# A nanobody against a Dabb family protein

The target is a Dabb family protein from Coprobacillaceae, possibly one domain of it. The nanobody's site is mostly helical, with an acidic end, a nonpolar middle, several lysines and a few loop residues.

Target sequence: MIKHMVMWNLQEGKTVEDAKMVKSKLEGLKNEIDFLKEIHVYLNYLTSSDRQIVLECLFETEDDLKAYQVHPKHVAVSNFVKSVTNDRVCIDYQM

Starting nanobody: QVQLQESGGGLVQAGGSLRLSCAASGRTSSIQFMGWFRQAPGKEREFVAAVLITTSRTYNADSVKGRFTISRDNAKNTVSLQMNSLKPEDTAVYYCAAVEYDESRGRFILYWGQGTQVTVSS

The predicted pose of the binder on its target:
């Protein structure tokens, strides 16, 4: 199993409503991408955090992660996310 | 840029077969994904099948597993969708999709074809 974790900040001038849209659009991919086993977005960060938004995805294989990243439904959502976020960091690890 | 042209749609009886084809032209060397989506009236465009160009691994939506087979001809930059055991529920406009990685912008770019109608009569 492969865990895919991504974290962002909101861009200057963006609001919690933009973050909620990020959550909604990303979590909606669960219904569009069969090999996406789990997807969760959390917005309830603590004041000690360096990032405001965290994505957690679960895949069976590295090929499935690659297919997810290039999947047209994900590409559309990713373009929206890039329009409202910055400071992206990512870690992928095997469970 | 990438242009996609679908062909092979039509009218077929339930239980029948069709073969769709999608030819990519233009700047095709950075394509990483080619596949098929479909859109029935009143519904959103849904994934059907795809091939990862870099690995040749194929994917099928659960609704078409065992009935549809995607294949690729690298020499022609063409993907085909063999559709067997067709059902009325498969009636839709079928769109070819391609995704390239644009190194100069550091992002993926999505292309769609114009679509080809598949109608399955009961």
């Amino acid at each position: 199993m492969i865990k895919h974790m991504v974290m962002w900040n909101l861009q200057e001038g963006k609001t919690v409503e933009d973050a909620k849209m990020v959550k909604s659009k990303l979590e909606g991919l669960k219904n569009e991408i069969d090999f996406l086993k789990e997807i969760h977005v959390y917005l309830n960060y603590l004041t000690s955090s360096d990032r405001q938004i965290v994505l957690e995805c679960l895949f069976e294989t590295e090929d499935d992660l690659k297919a997810y990243q290039v999947h047209p439904k994900h590409v559309a959502v990713s373009n929206f996310v890039k329009s409202v976020t910055n400071d992206r960091v990512c870690i992928d690890y095997q469970m | 840029q990438v242009q996609l042209q679908e062909s092979g749609g039509g009218l077929v009886q339930a239980g029948g077969s069709l073969r769709l084809s999608c030819a990519a032209s233009g700047r095709t060397s950075s394509i990483q994904f080619m596949g098929w989506f479909r859109q029935a009236p009143g519904k959103e465009r849904e994934f059907v099948a795809a091939v990862l160009i870099t690995t040749s691994r194929t994917y099928n939506a659960d609704s078409v597993k065992g009935r549809f087979t995607i294949s690729r001809d690298n020499a022609k930059n063409t993907v085909s969708l063999q559709m067997n055991s067709l059902k009325p529920e498969d009636t839709a406009v079928y769109y070819c999709a391609a995704v390239e990685y644009d190194e100069s912008r550091g992002r993926f770019i999505l292309y769609w074809g114009q679509g080809t109608q598949v109608t399955v009569s009961s």

Numbering runs sequentially along each chain, without an antibody scheme. Every structure and outcome here is a computed prediction, not a laboratory measurement. Each step mutates the reference, the best nanobody so far.

## The Val70–Pro72 patch and its neighbors

The first step combines Phe33 to Tyr in CDR1 with Val99 to Phe in CDR3: predicted unfavorable. Both original side chains rest on the target's Val70 and Pro72, and the variant has no reliable pose. Extra bulk may crowd this patch.

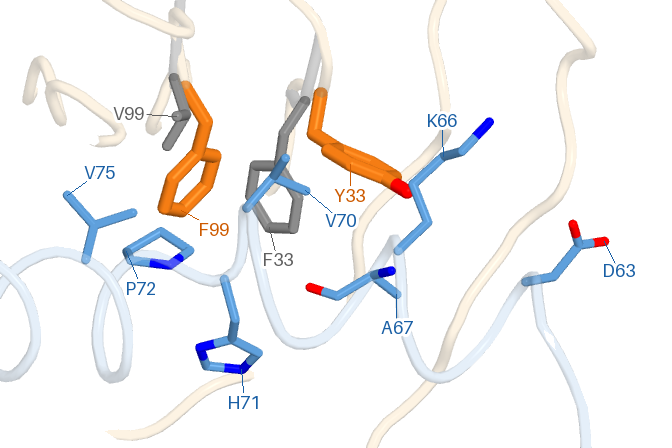
Phe33 to Tyr and Val99 to Phe overlaid on the earlier pose near target Val70 and Pro72, with old side chains gray, new ones orange and target residues blue. These views use one predicted model apiece and draw its polar contacts as dashes; a bond that most other predictions lack is treated as absent in the text.

Tyr59 to Val in CDR2 and Ala97 to Trp in CDR3 are evaluated together for binding, and the predicted call is unfavorable. Tyr59 lies against target Phe35, Asp64 and Ala67 and hydrogen bonds to Asp64 and the nearby backbone, while Ala97 only grazes Pro72. No convincing complex emerges. Valine lacks tyrosine's reach and hydroxyl, and tryptophan may not fit.

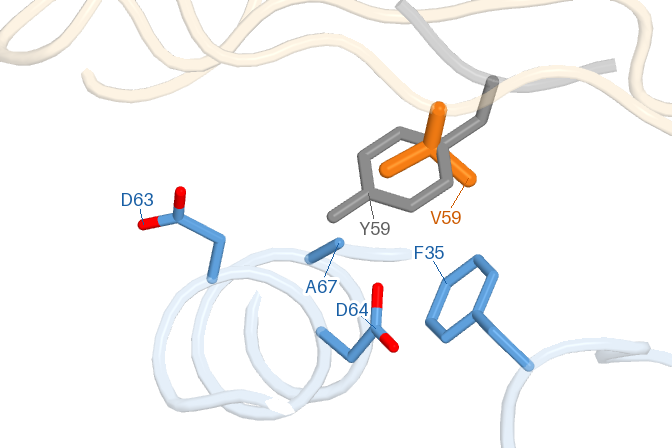
Tyr59 to Val beside target Phe35, Asp63, Asp64 and Ala67.

With Thr55 to His, Val99 to Leu and Leu110 to Val, the binder likely ranks below the reference. Thr55 in CDR2 brushes target Asp63 and Lys66, while the two CDR3 residues share Pro72. The pose becomes uncertain, and no single mutation can be blamed.

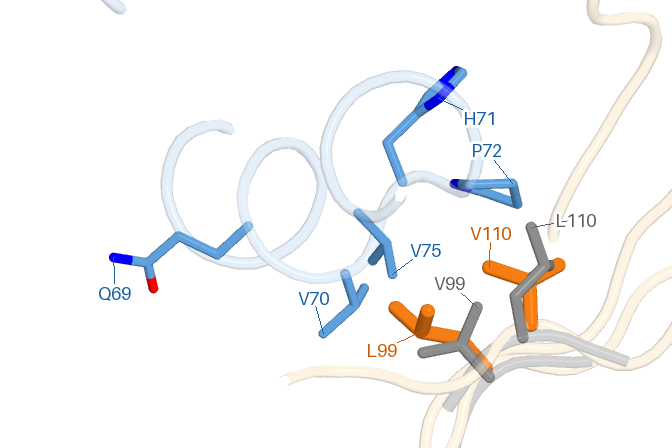
Val99 to Leu and Leu110 to Val overlaid on the earlier pose near target Val70, Pro72 and Val75.

## The acidic end

Thr55 to Ser with Arg105 to Leu: predicted favorable, and the pair becomes the reference. Ser55 still skims target Asp63 but no longer Lys66, and CDR3 position 105 has no lasting contact before or after. Binder Leu52 gains packing on Asp63, while Tyr59 loses its packing and backbone hydrogen bond with Asp64. These shifts do not readily explain the gain.

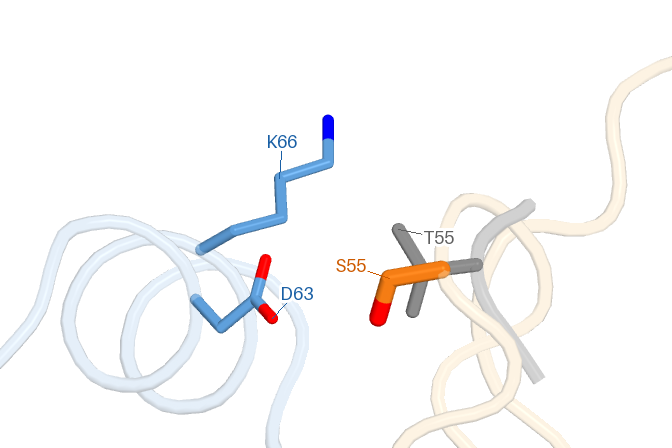
Thr55 to Ser near target Asp63 and Lys66.

For Arg57 to Lys, Tyr59 to Asn and Gly106 to Arg, the computed call on binding is strongly unfavorable. Arg57 in CDR2 only grazes the target's Asp63 and Asp64 in this reference, as Gly106 in CDR3 does Lys82. The variant cannot be placed confidently. Asparagine may fail to replace the ring on Phe35 and Ala67, and Arg106 could repel Lys82.

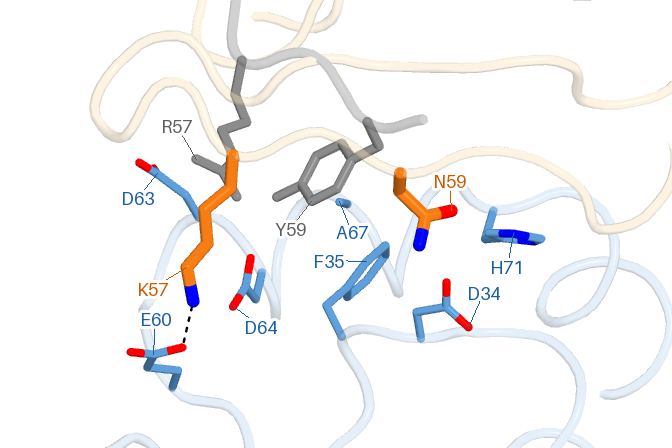
Tyr59 to Asn and Arg57 to Lys near target Phe35, Asp63, Asp64 and Ala67.

## Around Val70 and Lys66

With Phe33 to Leu and Val99 to Thr, the binder likely ranks alongside the reference, which stays. Both positions keep target Val70 and let go of Pro72, but the threonine hydrogen bonds to Val70's backbone. That bond may offset the lost packing.

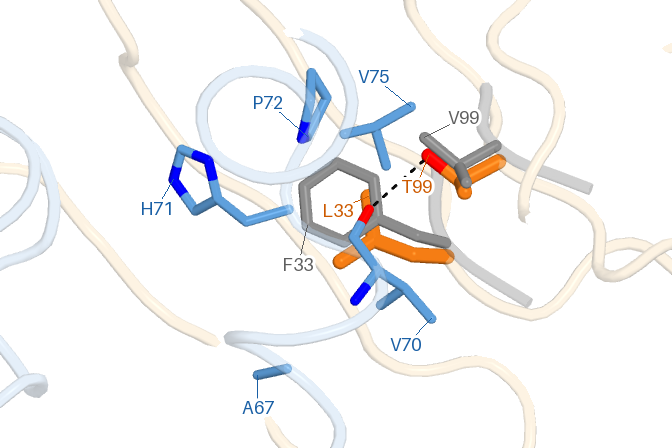
Val99 to Thr and Phe33 to Leu beside target Val70 and Pro72.

Phe33 to Gly, Tyr59 to Phe and Val99 to Ser together: predicted strongly unfavorable. No trustworthy pose remains. Glycine and serine remove much of the carbon covering target Val70 and Pro72, and phenylalanine lacks the hydroxyl that bonds to Asp64. Any of these losses could matter.

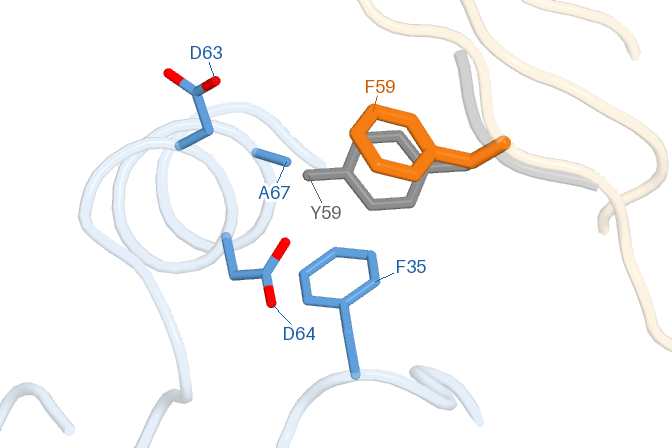
Tyr59 to Phe overlaid on the earlier pose near target Phe35, Asp64 and Ala67.

Gln32 to Glu, Val99 to Thr and Phe108 to Tyr are assessed next, and the predicted call is favorable, so all three carry forward. In CDR1, Glu32 turns a hydrogen bond with target Lys66 into a salt bridge. In CDR3, Tyr108 keeps the ring's packing on Val70 and Val75 and adds a hydrogen bond to Lys66. Thr99 bonds to Val70's backbone while still touching Val70 and Pro72. Each mutation adds or strengthens a polar contact at almost unchanged size, which plausibly explains their joint benefit.

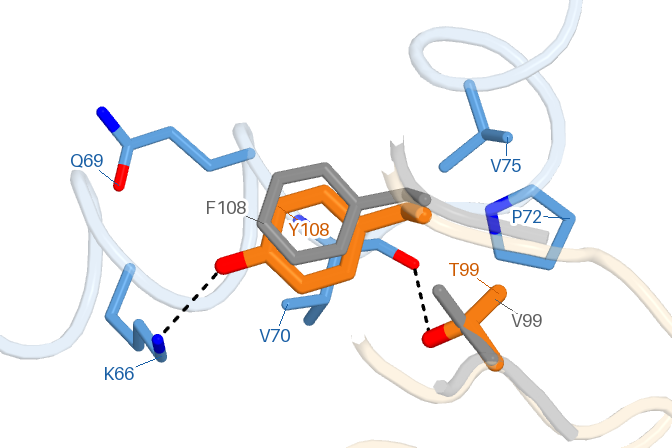
Phe108 to Tyr and Val99 to Thr near target Lys66, Val70, Pro72 and Val75.

## The edges of the site

With Tyr59 to Arg and Gly106 to Ser, the binder likely ranks far below the reference, and its placement is unresolved. Arginine might suit target Asp64 but would replace the ring on Phe35 and Ala67. Gly106 now makes a backbone hydrogen bond to target Lys82, which serine could disturb by restricting the loop.

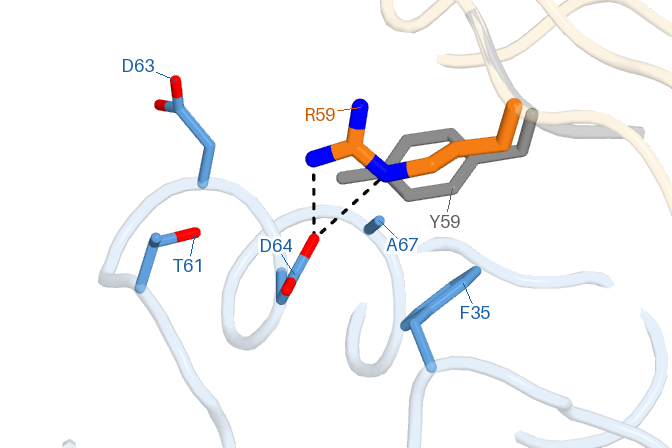
Tyr59 to Arg near target Phe35, Asp63, Asp64 and Ala67.

Glu32 to Tyr with Ser55 to Asp: predicted strongly unfavorable, with no dependable model of the complex. The first removes the charge paired with target Lys66, and the second puts a carboxylate near target Asp63. Both look electrostatically costly.

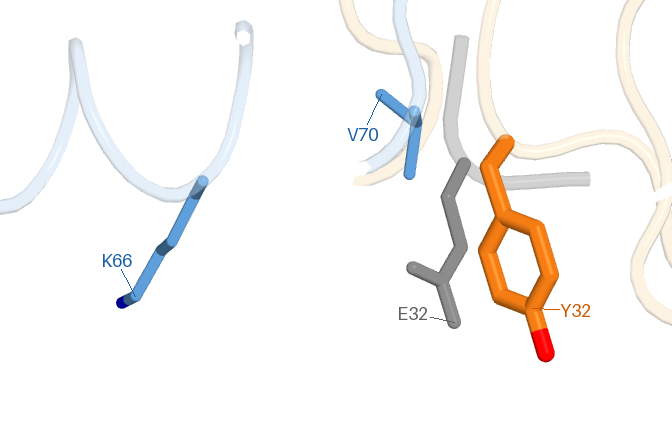
Glu32 to Tyr beside target Lys66 and Val70.

For Ser104 to Ala, the computed call on binding is neutral, and serine stays. Neither side chain at this CDR3 position steadily touches the target, so indifference is reasonable, although binder Phe33 does lose its contact with target His71.

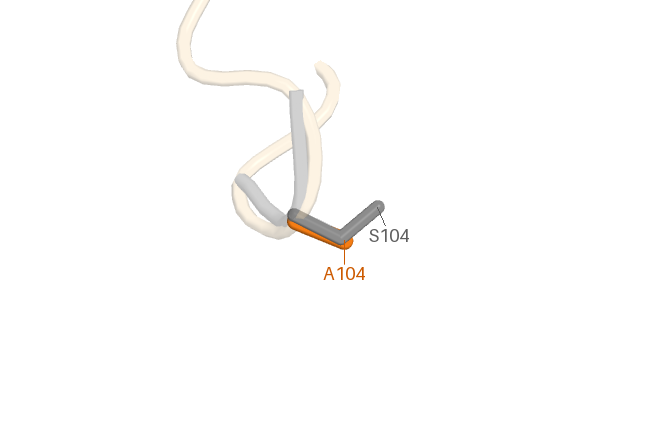
Ser104 to Ala, with no target residue close enough to draw.

## The helical face from Asp63 to Val75

With Tyr108 to Gln, the binder likely ranks below the reference. Glutamine still touches target Val70 and Val75 but loses the hydrogen bond to Lys66. Elsewhere, binder Glu32 gains packing on Val70 and Thr99 slips off Pro72. This lone mutation suggests that the rigid ring and its hydroxyl serve better than a flexible amide.

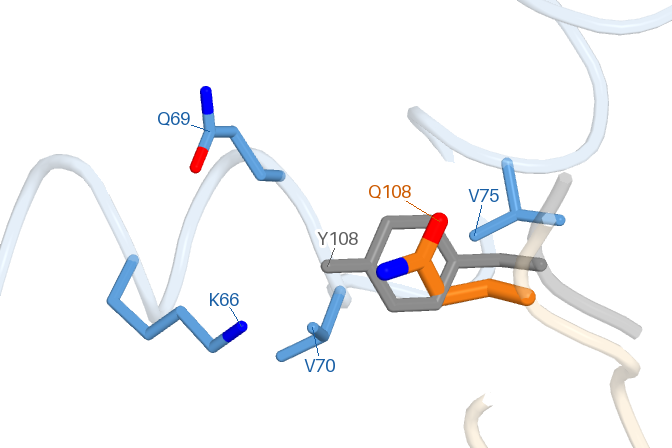
Tyr108 to Gln near target Lys66, Val70 and Val75.

Phe33 to Leu alone: no predicted effect, and phenylalanine stays. Leucine keeps target Val70 and Pro72 but gives up His71, while binder Arg107 picks up Lys82. Nonpolar cover seems to matter more here than aromaticity.

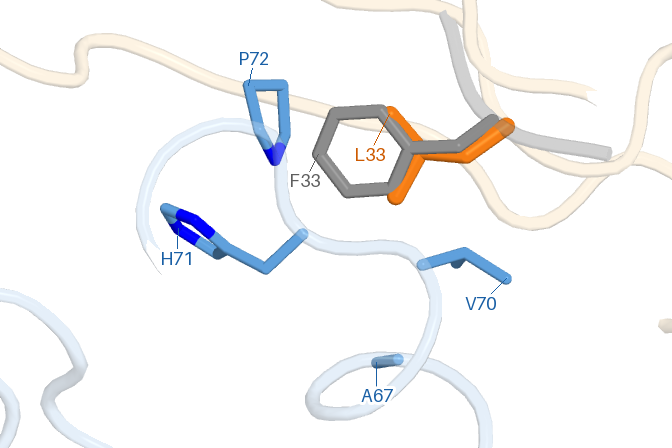
Phe33 to Leu beside target Val70, His71 and Pro72.

Leu52 to Asn and Leu110 to Phe are evaluated together, and the predicted call is strongly unfavorable. Leu52 in CDR2 lies across target Asp63, Lys66 and Ala67, and Leu110 sits on Pro72. The variant finds no clear pose, perhaps because asparagine weakens the first contact or phenylalanine crowds the second.

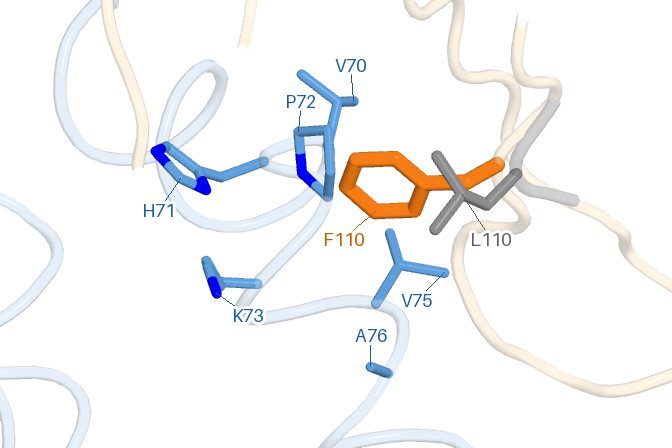
Leu110 to Phe overlaid on the earlier pose near target Pro72 and Val75.

With Tyr59 to Ile and Thr99 to Met, the binder likely ranks far below the reference, and its docking is uncertain. Neither new side chain can make its predecessor's hydrogen bond, to target Asp64 or the Val70 backbone respectively. Methionine may also be too long.

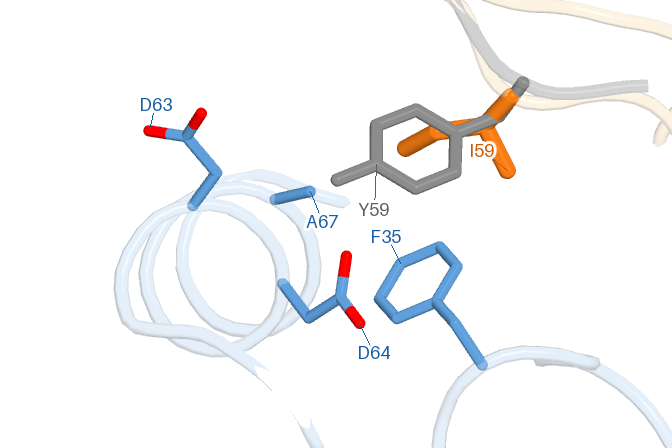
Tyr59 to Ile overlaid on the earlier pose near target Phe35, Asp64 and Ala67.

## Pro72, Val75 and Asp64

Leu110 to Val alone: predicted strongly favorable, giving a new reference. Valine keeps target Pro72 and adds Val75, while binder Thr99 releases Pro72. The shorter side chain may let the surfaces settle closer. The same mutation was in the unfavorable third step, so its companions or that earlier background probably masked the benefit.

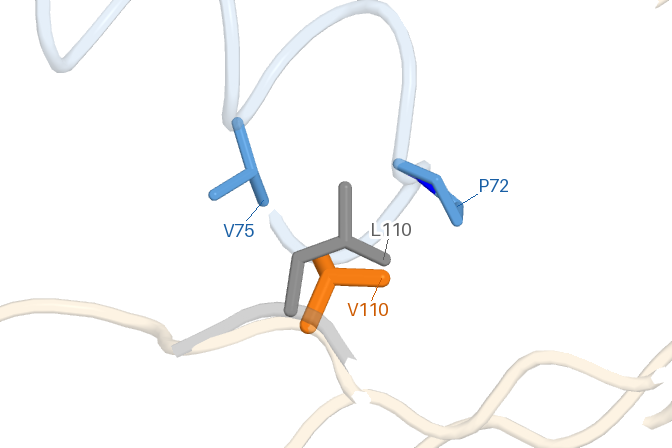
Leu110 to Val beside target Pro72 and Val75.

For Arg57 to Lys with Glu103 to Asp, the computed call on binding is neutral, and neither is kept. Lysine preserves the salt bridge that Arg57 now makes to target Asp64 and adds packing on Asp63. CDR3 position 103 has no steady contact either way. Either positive side chain seems adequate at 57.

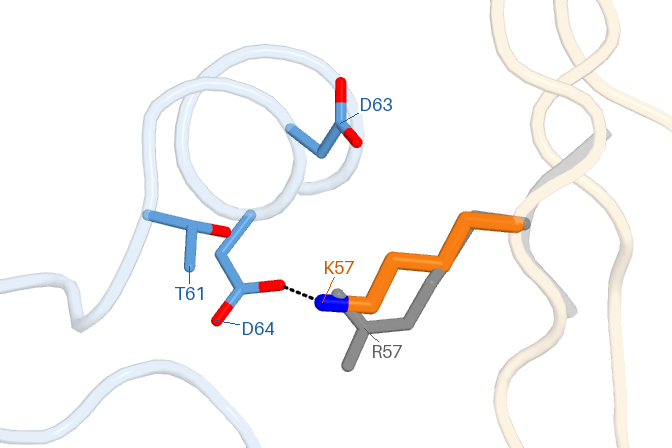
Arg57 to Lys near target Asp63 and Asp64.

With Phe33 to Leu, Arg57 to Lys and Val110 to Ile, the binder likely ranks far below the reference. Leu33 holds only target Val70, losing His71 and Pro72, and binder Leu52 leaves Ala67 while Glu32 gains Val70. Lys57 keeps the Asp64 salt bridge, and Ile110 keeps Pro72 and Val75. The first two mutations were tolerated earlier, so isoleucine's extra bulk is a suspect, but the combination could equally be responsible.

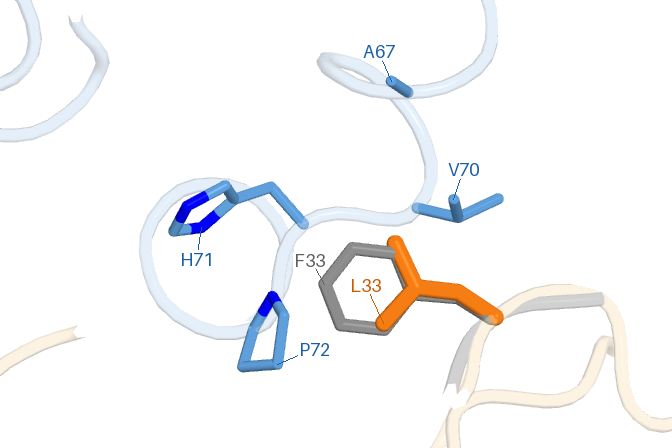
Phe33 to Leu near target Val70, His71 and Pro72.

## What the target wants

The best design is the reference set by Leu110 to Val, which also carries Glu32, Ser55, Thr99, Leu105 and Tyr108. Its modelled interface is confident, and it is predicted to bind far better than the start.

Final nanobody: QVQLQESGGGLVQAGGSLRLSCAASGRTSSIEFMGWFRQAPGKEREFVAAVLITSSRTYNADSVKGRFTISRDNAKNTVSLQMNSLKPEDTAVYYCAATEYDESLGRYIVYWGQGTQVTVSS

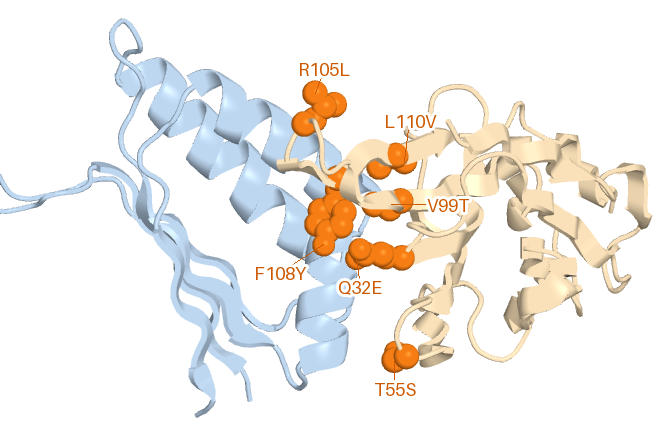
The final complex, with the target pale blue, the binder pale orange and side chains that differ from the start as orange spheres.

The predictions favor closely fitted nonpolar cover over target Val70, His71, Pro72 and Val75. That means phenylalanine at binder position 33 (leucine is sometimes tolerated), compact threonine at 99 bonding to the backbone, and valine at 110, the clearest single gain. Framework Phe37, Phe47 and Trp112 complete this surface, though none was varied.

Around it, the models favor Glu32 and Tyr108 engaging target Lys66, Leu52 lying over Ala67, and a positive residue at 57 facing Asp64. Tyr59 both covers target Phe35 and Ala67 and bonds to Asp64. Every variant replacing it ranks lower, although each also carries other mutations.

The predictions argue against enlarging binder positions 99 or 110, stripping 33 and 99 down together, or putting glutamine at 108. More tentatively, they discourage an acid near target Asp63 and the loss of Gly106.